# Fitting a nanobody to the helical face of an Hpt domain

A helical surface that mixes alanine, glycine and leucine with glutamate poses an awkward chemical problem. The small residues offer little to grip, the leucines need close-fitting nonpolar partners, and the acids are costly to pull out of water. The target here, an Hpt domain-containing protein from a Flavobacteriales bacterium, presented just such a surface.

Target sequence: MMEPALTDLDYLERFCKGDRTRMERYISMYLQGAPDLFAKLTEALAANDGDALAISAHSLRPQVNYMGAQRLFDMLTALEQRARAEGAAACTGMVHEVLELNGNVMAELLARPGHSS

Starting nanobody: QVQLVESGGGVVQPGRSLRLSCAASGSTDRIVVMGWYRQAPGKQRELVASIRILLGRTNYADSVKGRFTISRDNSKNTMYLQMNSLKPEDTAVYYCYAVKLTLGGLGVFTPSKYWGQGTQVTVSS

Predicted complex (target, then binder):
Amino acid sequence: MMEPALTDLDYLERFCKGDRTRMERYISMYLQGAPDLFAKLTEALAANDGDALAISAHSLRPQVNYMGAQRLFDMLTALEQRARAEGAAACTGMVHEVLELNGNVMAELLARPGHSS
Amino acid sequence: QVQLVESGGGVVQPGRSLRLSCAASGSTDRIVVMGWYRQAPGKQRELVASIRILLGRTNYADSVKGRFTISRDNSKNTMYLQMNSLKPEDTAVYYCYAVKLTLGGLGVFTPSKYWGQGTQVTVSS
């Protein structure tokens, strides 16, 4: 049985021209920086600030795109749209799902073949 | 904290089999990946096999496909590596590893990787 991968590094590999050291640098930047960026979604919810939530969701999309995390990208797009149209309170469930999906994206990046400590 | 304890290593002749075990204890909730790395003398540690805990998806290094099988006992937080048709190039210290998701105060999941102490596998005539 096969579950679809949450990431697709084909684009990152082409962008880095196959340079594995450069690819690992971008992946490490995501692993180190993404938690703080995703926390802004929770902060915007707590402030009931739909504009901040939409801006934060929008700003995360390039980051997840480099990792080829299409499901996460699509959820962030939908989150941005709902936050603008319906406000932050309508997005509580979506934010929870986004945060959980990112946790699994990060775990997949840590568990890759060829990745060392 | 998660503790991982390997067992089952040893010295065997080429063509023989070994089965490694890895028992996880401590705070084992939200372990989402377990697997095996190995490190041969003078080489970097490399992934051998991994398993996604929830859905059972496995992944293998090309050098061991068809010969090694990773499996898990869902009830015991124990993972196994069945190593068949062993070759001298399989000689290495084998390390169990696990990735756990930790939920922080802002609802953000952060993954952490944990390692066992290693168990030696030596394949020689």

Every structure and every gain or loss in binding described here came from computation, and none was checked by experiment. A script chose the mutations, and each candidate was built on the current lead and compared with it. Numbering runs sequentially along each chain and follows no antibody scheme. Target residues are always labelled as such, and all others belong to the nanobody, whose binding loops are CDR1, CDR2 and CDR3.

## CDR3 and the edges of the site

The first candidate carried R57N+G107F+F109N+K113L. In CDR2, R57 had rested on target M2 and hydrogen-bonded to the backbone of target E3. In CDR3, G107 had grazed target L99, F109 had covered target L99 and E100, and K113 had leaned on target L110. The candidate came out behind in the prediction. It gave no reliable bound structure, so the loss of the aromatic ring at 109 was only one possible cause.

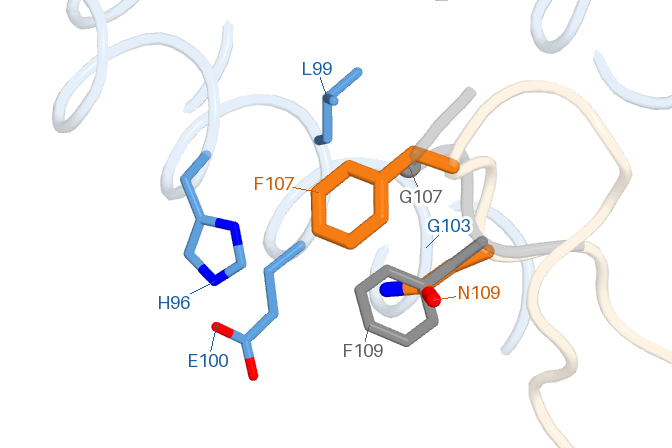
F109N and G107F laid onto the earlier design's pose, with old side chains in gray, new ones in orange, and target H96, L99, E100 and G103 in blue. Here and below, any dashes link polar atoms that lie close in one sampled model; only those that persist from model to model count as bonds in the text.

L103R changed a CDR3 leucine that had no lasting contact with the target. This mutation was predicted to stabilize the complex, and the candidate became the current lead. The arginine only brushed target H96, which hardly explained the gain. A positive charge may have suited the neighborhood of target E100.

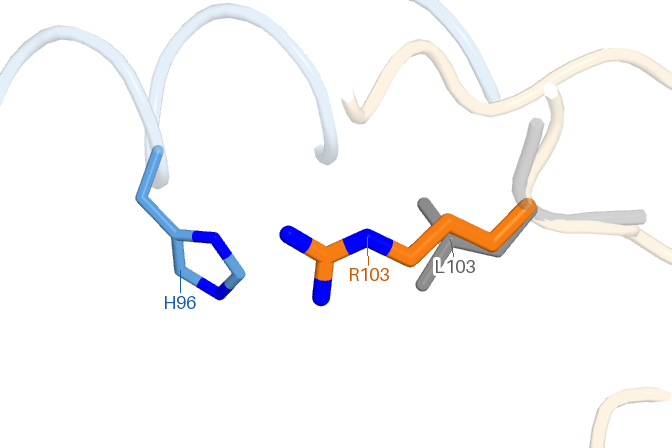
L103R beside target H96.

Next came R30S+L54I+R103P+V108K. R30 in CDR1 had formed a salt bridge with target E100, L54 had lacked a steady partner, R103 had skimmed target H96, and V108 had sat against target P35 and A39. The combination was predicted to be severely damaging, and the nanobody could not be placed with confidence. A charged lysine on a nonpolar patch was a plausible cause, as was a proline restricting the CDR3 backbone.

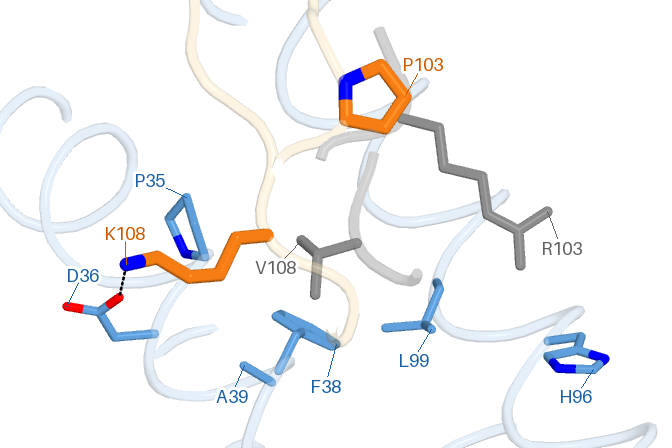
V108K and R103P with target P35, F38, A39 and H96.

R57S+F109H+T110F+K113V altered residues that all touched the target in the current lead: R57 at target A5, F109 at target L99 and E100, T110 at target P35, and K113 at target L110. By the score, this candidate was far inferior. No trustworthy pose emerged, leaving it unclear whether shortened side chains, a more polar ring at 109 or new bulk at 110 mattered most.

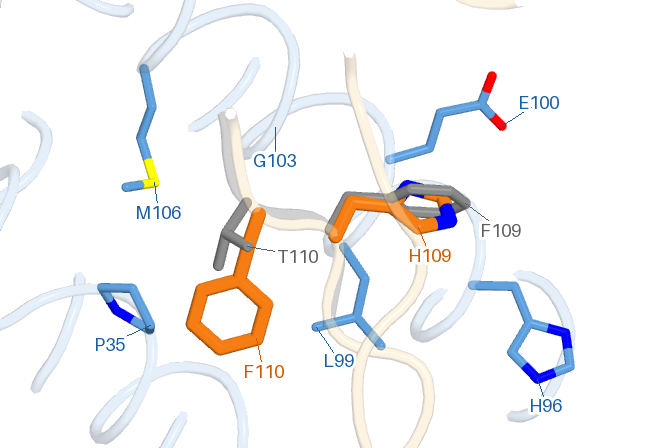
F109H and T110F near target P35, L99, E100 and M106.

## Along the target's C-terminal helix and its neighbor

In D29S+R52I+L55N+V99A, only D29 had been free of steady contact. R52 in CDR2 had hydrogen-bonded to target N104 in the current lead, L55 had lain against target E3, and V99 in CDR3 had met target A107. The candidate came out far ahead in the prediction and took over as the current lead.

I52 settled on target E108 and A111, A99 met target L110, and neither S29 nor N55 held a partner. Unchanged residues joined in: V32 reached target A107, V33 reached target L110, and Y97 hydrogen-bonded to that leucine's backbone. The salt bridge from R30 to target E100 disappeared. Smaller side chains at 52 and 99 may have let the helix sit closer, although no single mutation could be credited.

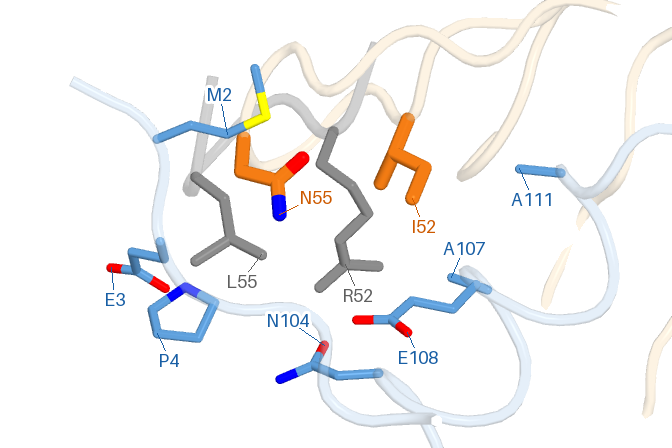
R52I and L55N with target E3, N104, E108 and A111.

V33M+R103N replaced a CDR1 valine nestled among target A107, L110 and A111, along with an arginine that by now formed a salt bridge with target E100. The pair was expected to reduce affinity sharply. M33 kept target L110 and A111 but missed target A107, and N103 found no partner. Despite new contacts elsewhere, Y97 and A99 both let go of target L110, suggesting that the longer methionine disturbed the close fit.

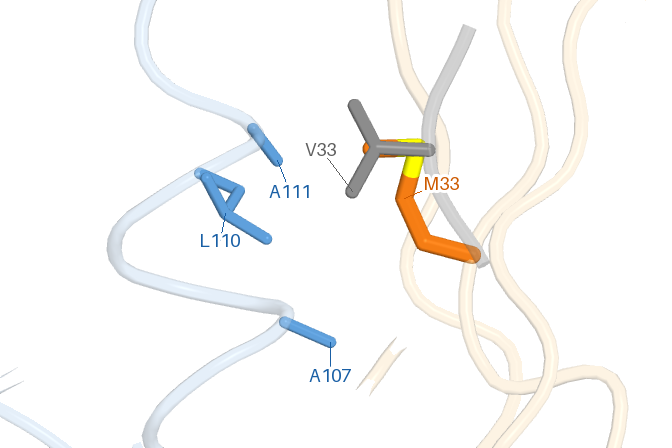
V33M against target A107, L110 and A111.

V33S+V108S put serine in place of that same valine and of V108, which had covered target P35, F38 and A39. The prediction placed it far behind. The pose shifted, S33 barely reached target A107, and Y97 and A99 again lost target L110. S108 stayed on target P35 and hydrogen-bonded to its backbone, while R30 regained its salt bridge. These polar gains apparently could not replace the lost nonpolar packing.

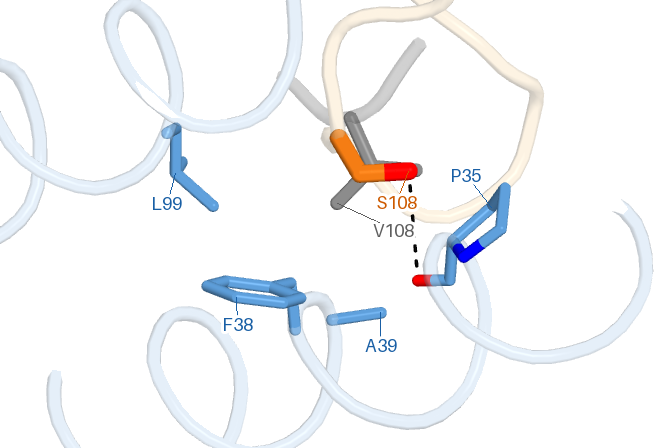
V108S beside target P35, F38 and A39.

## The polar rim near target E100 and N104

R30S+L54Q involved two peripheral residues: R30 had no stable contact in the current lead, and L54 only grazed target N104. The change was predicted to be advantageous, and both mutations were carried forward. S30 remained unengaged and Q54 touched target N104 just as lightly, so the contacts did not explain the improvement.

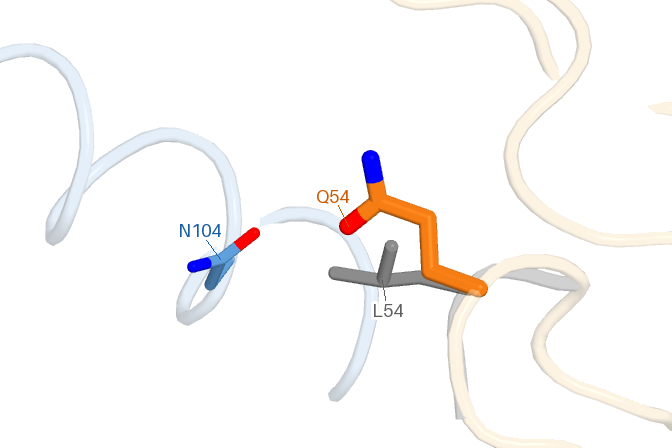
L54Q next to target N104.

V32A+Q54K+R103L+S112T followed. V32 had rested on target A107, Q54 had brushed target N104, R103 had paired with target E100, and S112 had lacked a steady contact. The set was predicted to be tolerated, with essentially no change, and the current lead stayed. A32 loosened its touch, and L103 and T112 held nothing, but K54 formed a salt bridge with target E100 and a hydrogen bond with target N104. One positive charge may have stood in for another.

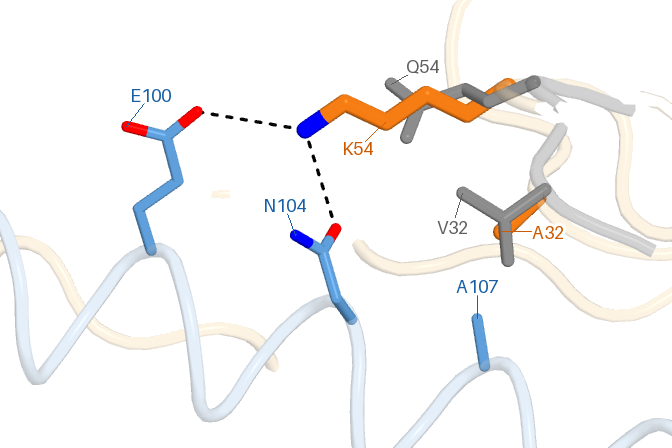
Q54K and V32A with target E100, N104 and A107.

## The surface from target G103 to A111

V33A+P111N changed residues flanking target L110. Both had touched it, with V33 also meeting target A107 and A111, and P111 in CDR3 meeting target M106. The mutations were predicted to destabilize the complex strongly. A33 retained only target A111, and N111 only target L110. N59 gained a hydrogen bond to the backbone of target A111, but thinner packing, and perhaps the loss of proline's rigidity, seemed to outweigh it.

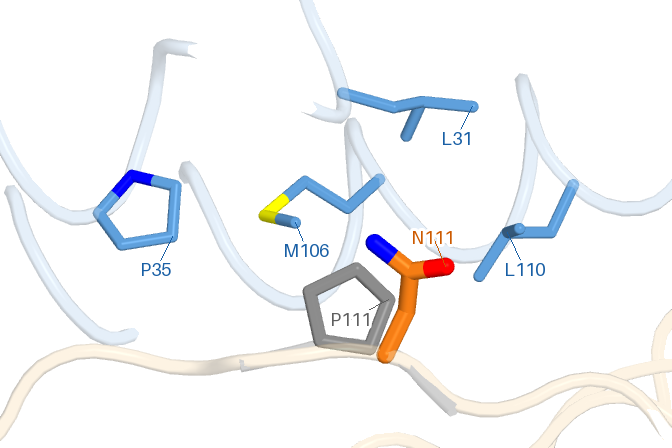
P111N among target L31, P35, M106 and L110.

Y97I+L106K+F109E+P111Y lay entirely within CDR3. Y97 had bonded to the backbone of target L110, L106 had lain on target A39 and T42, F109 on target E100 and G103, and P111 on target M106 and L110. This candidate proved far inferior by the score. K106 gained a salt bridge with target E43 and Y111 contacted target L31 and L110, but I97 lost the hydrogen bond and E109 made only glancing contacts. V33, A99 and L101 all came off target L110, possibly displaced by the new tyrosine.

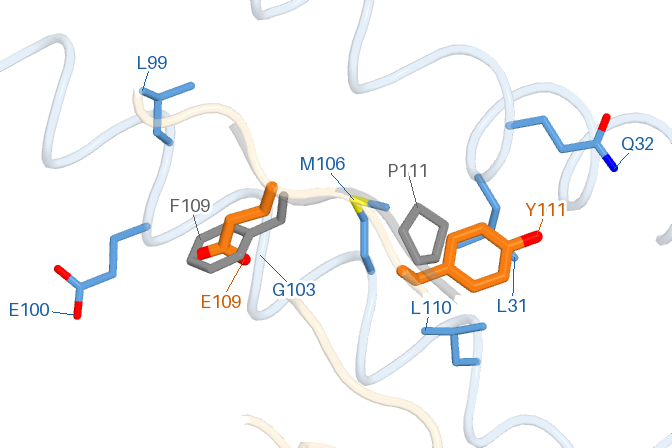
P111Y and F109E with target L31, E100, G103, M106 and L110.

Before I52L+N55S+R103Y+F109Y, I52 had spanned target A107, E108 and A111, and N55 had skimmed target M2. R103 had paired with target E100, while F109 had covered target E100 and G103. A large reduction in affinity was expected for this candidate. L52 kept the same partners, but S55 and Y103 had none, and Y109 held only target G103. Losing the grip on target E100 may have contributed, as may the contacts that L47 and N59 lost near the target's tail.

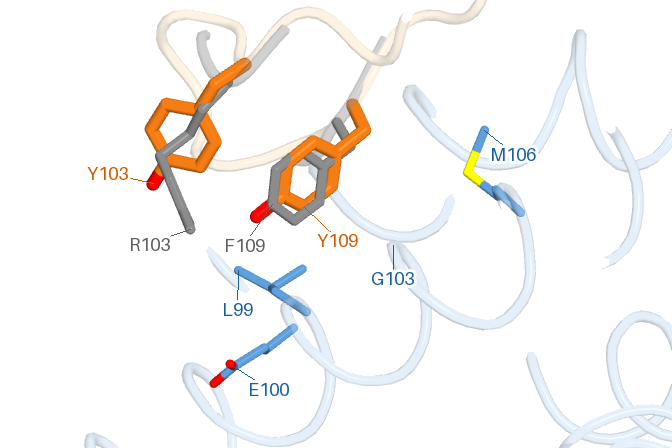
F109Y and R103Y near target L99, E100 and G103.

Q54D+L101H exchanged a glutamine lightly touching target N104 and a CDR3 leucine lying across target G103, M106 and L110. It came out far behind in the prediction. D54 made no steady contact, H101 traded target L110 for target A107, and K113 also lost target L110. Histidine probably matched this nonpolar stretch less well, and aspartate may have been unwelcome near the target's glutamates.

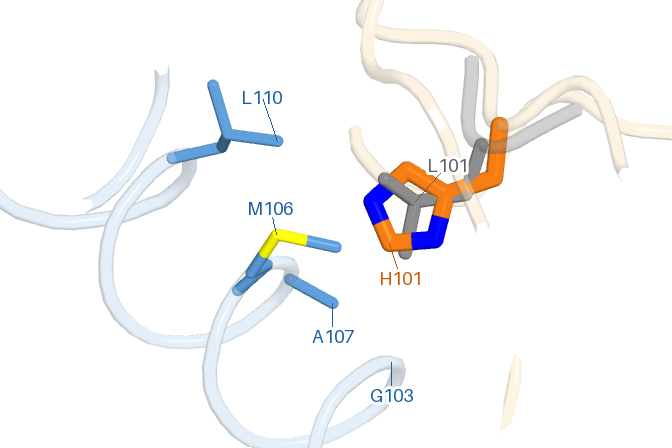
L101H over target G103, M106, A107 and L110.

V32G+I52Y altered two residues that shared target A107, with I52 also reaching target E108 and A111. The pair was predicted to be highly damaging, and no dependable bound arrangement was found. Glycine removed a side chain and could have loosened CDR1, while tyrosine may have been too large to lie against the helix.

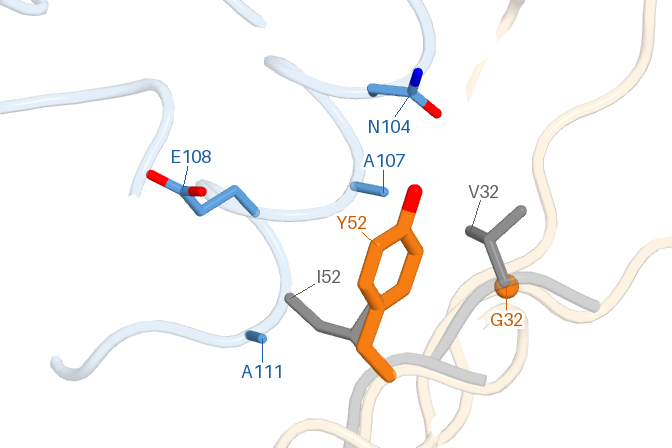
I52Y and V32G with target N104, A107, E108 and A111.

## The end of the helix and the target's tail

In I31V+Q54G+S112T+K113D, I31 and S112 had lacked steady partners, Q54 had grazed target N104, and K113 had pressed against target L110. The candidate was inferior by the score. V31, G54 and T112 were unengaged, D113 only brushed target L110, H115 and S116, and L47 and N59 lost contacts near the tail. Lysine's long hydrocarbon stem may have supplied packing that the short aspartate could not.

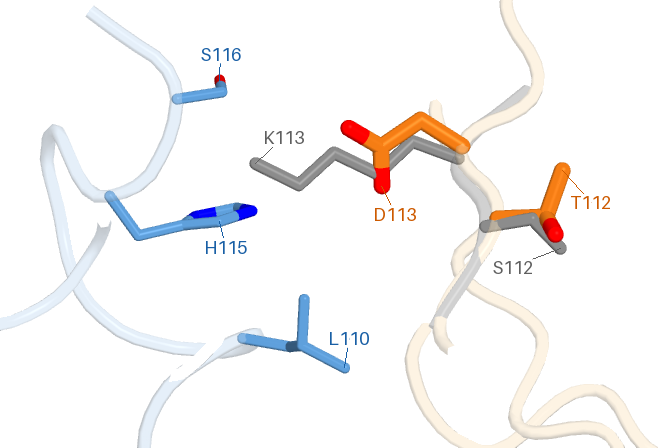
K113D and S112T beside target L110, H115 and S116.

N59S+L101W replaced a CDR2 asparagine resting on target P113 and the leucine spanning target G103, M106 and L110. Marked destabilization of the complex was predicted. Both new residues kept those partners, but V33 lost target L110, R57 lost its packing with target M2, and framework residue L47 lost its backbone hydrogen bond to target G114. The bulky tryptophan may have wedged the surfaces apart.

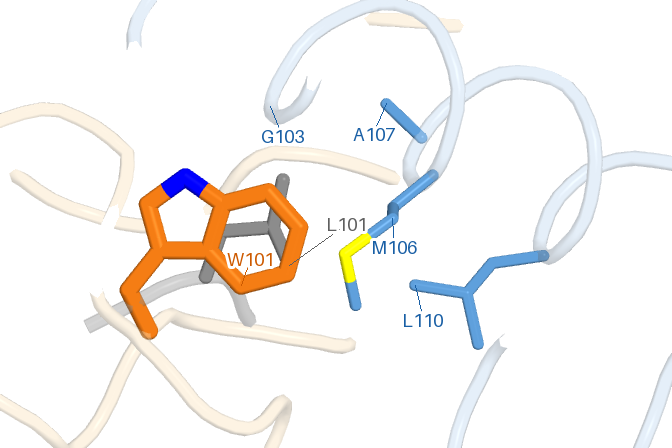
L101W against target G103, M106, A107 and L110.

V33Y stood alone, changing the valine seated among target A107, L110 and A111. It was expected to reduce affinity greatly, and the model offered no convincing placement for the nanobody. Tyrosine probably did not fit. Taken with the methionine, serine and alanine candidates, each of which carried another mutation, this suggested a space closely matched to valine.

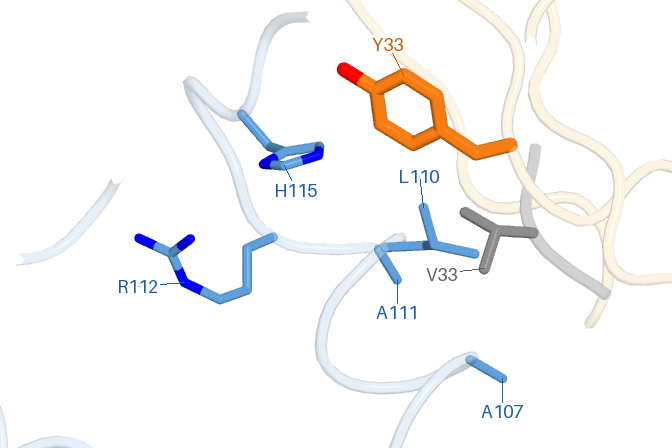
V33Y with target A107, L110, A111, R112 and H115.

L101Y was also a single mutation, at the leucine covering target G103, M106 and L110. The prediction put it far behind the current lead. Y101 hydrogen-bonded to the backbone of target G103 and A107 and still lay on target G103 and M106. However, both it and K113 lost target L110, and P111 lost target M106. As with histidine and tryptophan, a flat ring seemed a poor substitute for leucine's branched shape, even with added hydrogen bonds.

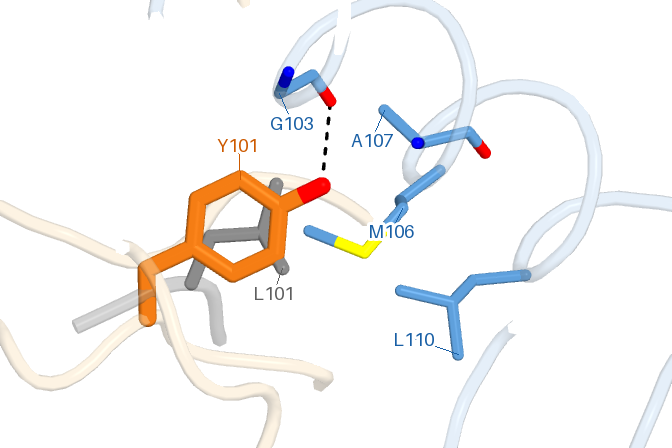
L101Y beside target G103, M106, A107 and L110.

## What this target wants from a binder

The best design overall was the lead that emerged from R30S+L54Q. It carried D29S+R30S+R52I+L54Q+L55N+V99A+L103R relative to the starting nanobody, came out far ahead of it in the prediction, and had a confidently modelled interface.

Final sequence: QVQLVESGGGVVQPGRSLRLSCAASGSTSSIVVMGWYRQAPGKQRELVASIIIQNGRTNYADSVKGRFTISRDNSKNTMYLQMNSLKPEDTAVYYCYAAKLTRGGLGVFTPSKYWGQGTQVTVSS

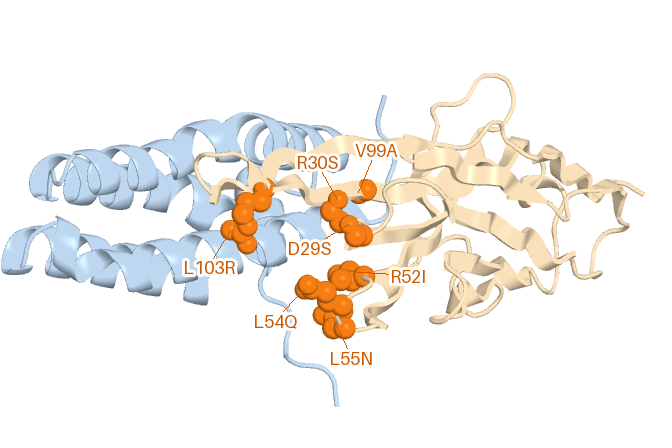
The whole final complex, with the target in pale blue, the nanobody in pale orange, and side chains that differ from the start as orange spheres.

The predictions favored compact aliphatic side chains along target G103, M106, A107, L110 and A111. Valine at 33 and leucine at 101 had the clearest support, since a single mutation at either was enough for a large predicted loss. Isoleucine at 52, alanine at 99 and proline at 111 completed this center, though they were only ever changed alongside other residues.

Around that center, again on evidence from combined mutations, the favored designs kept nonpolar V108 on target P35, F38 and A39, aromatic F109 over target E100 and G103, and long K113 on target L110. Hydrogen bonds from Y97 and the framework held the backbone at the end of the target's helix and along its tail. A positive charge within reach of target E100 appeared useful, whether from 103 or possibly 54, while positions 29, 30, 54 and 55 accepted neutral polar residues.

The predictions argued against rings at 33 and 101, against shrinking the valine at 33, and more tentatively against polar or charged side chains at 108 and 109. New hydrogen bonds and salt bridges did not rescue the candidates that gave up packing on target L110.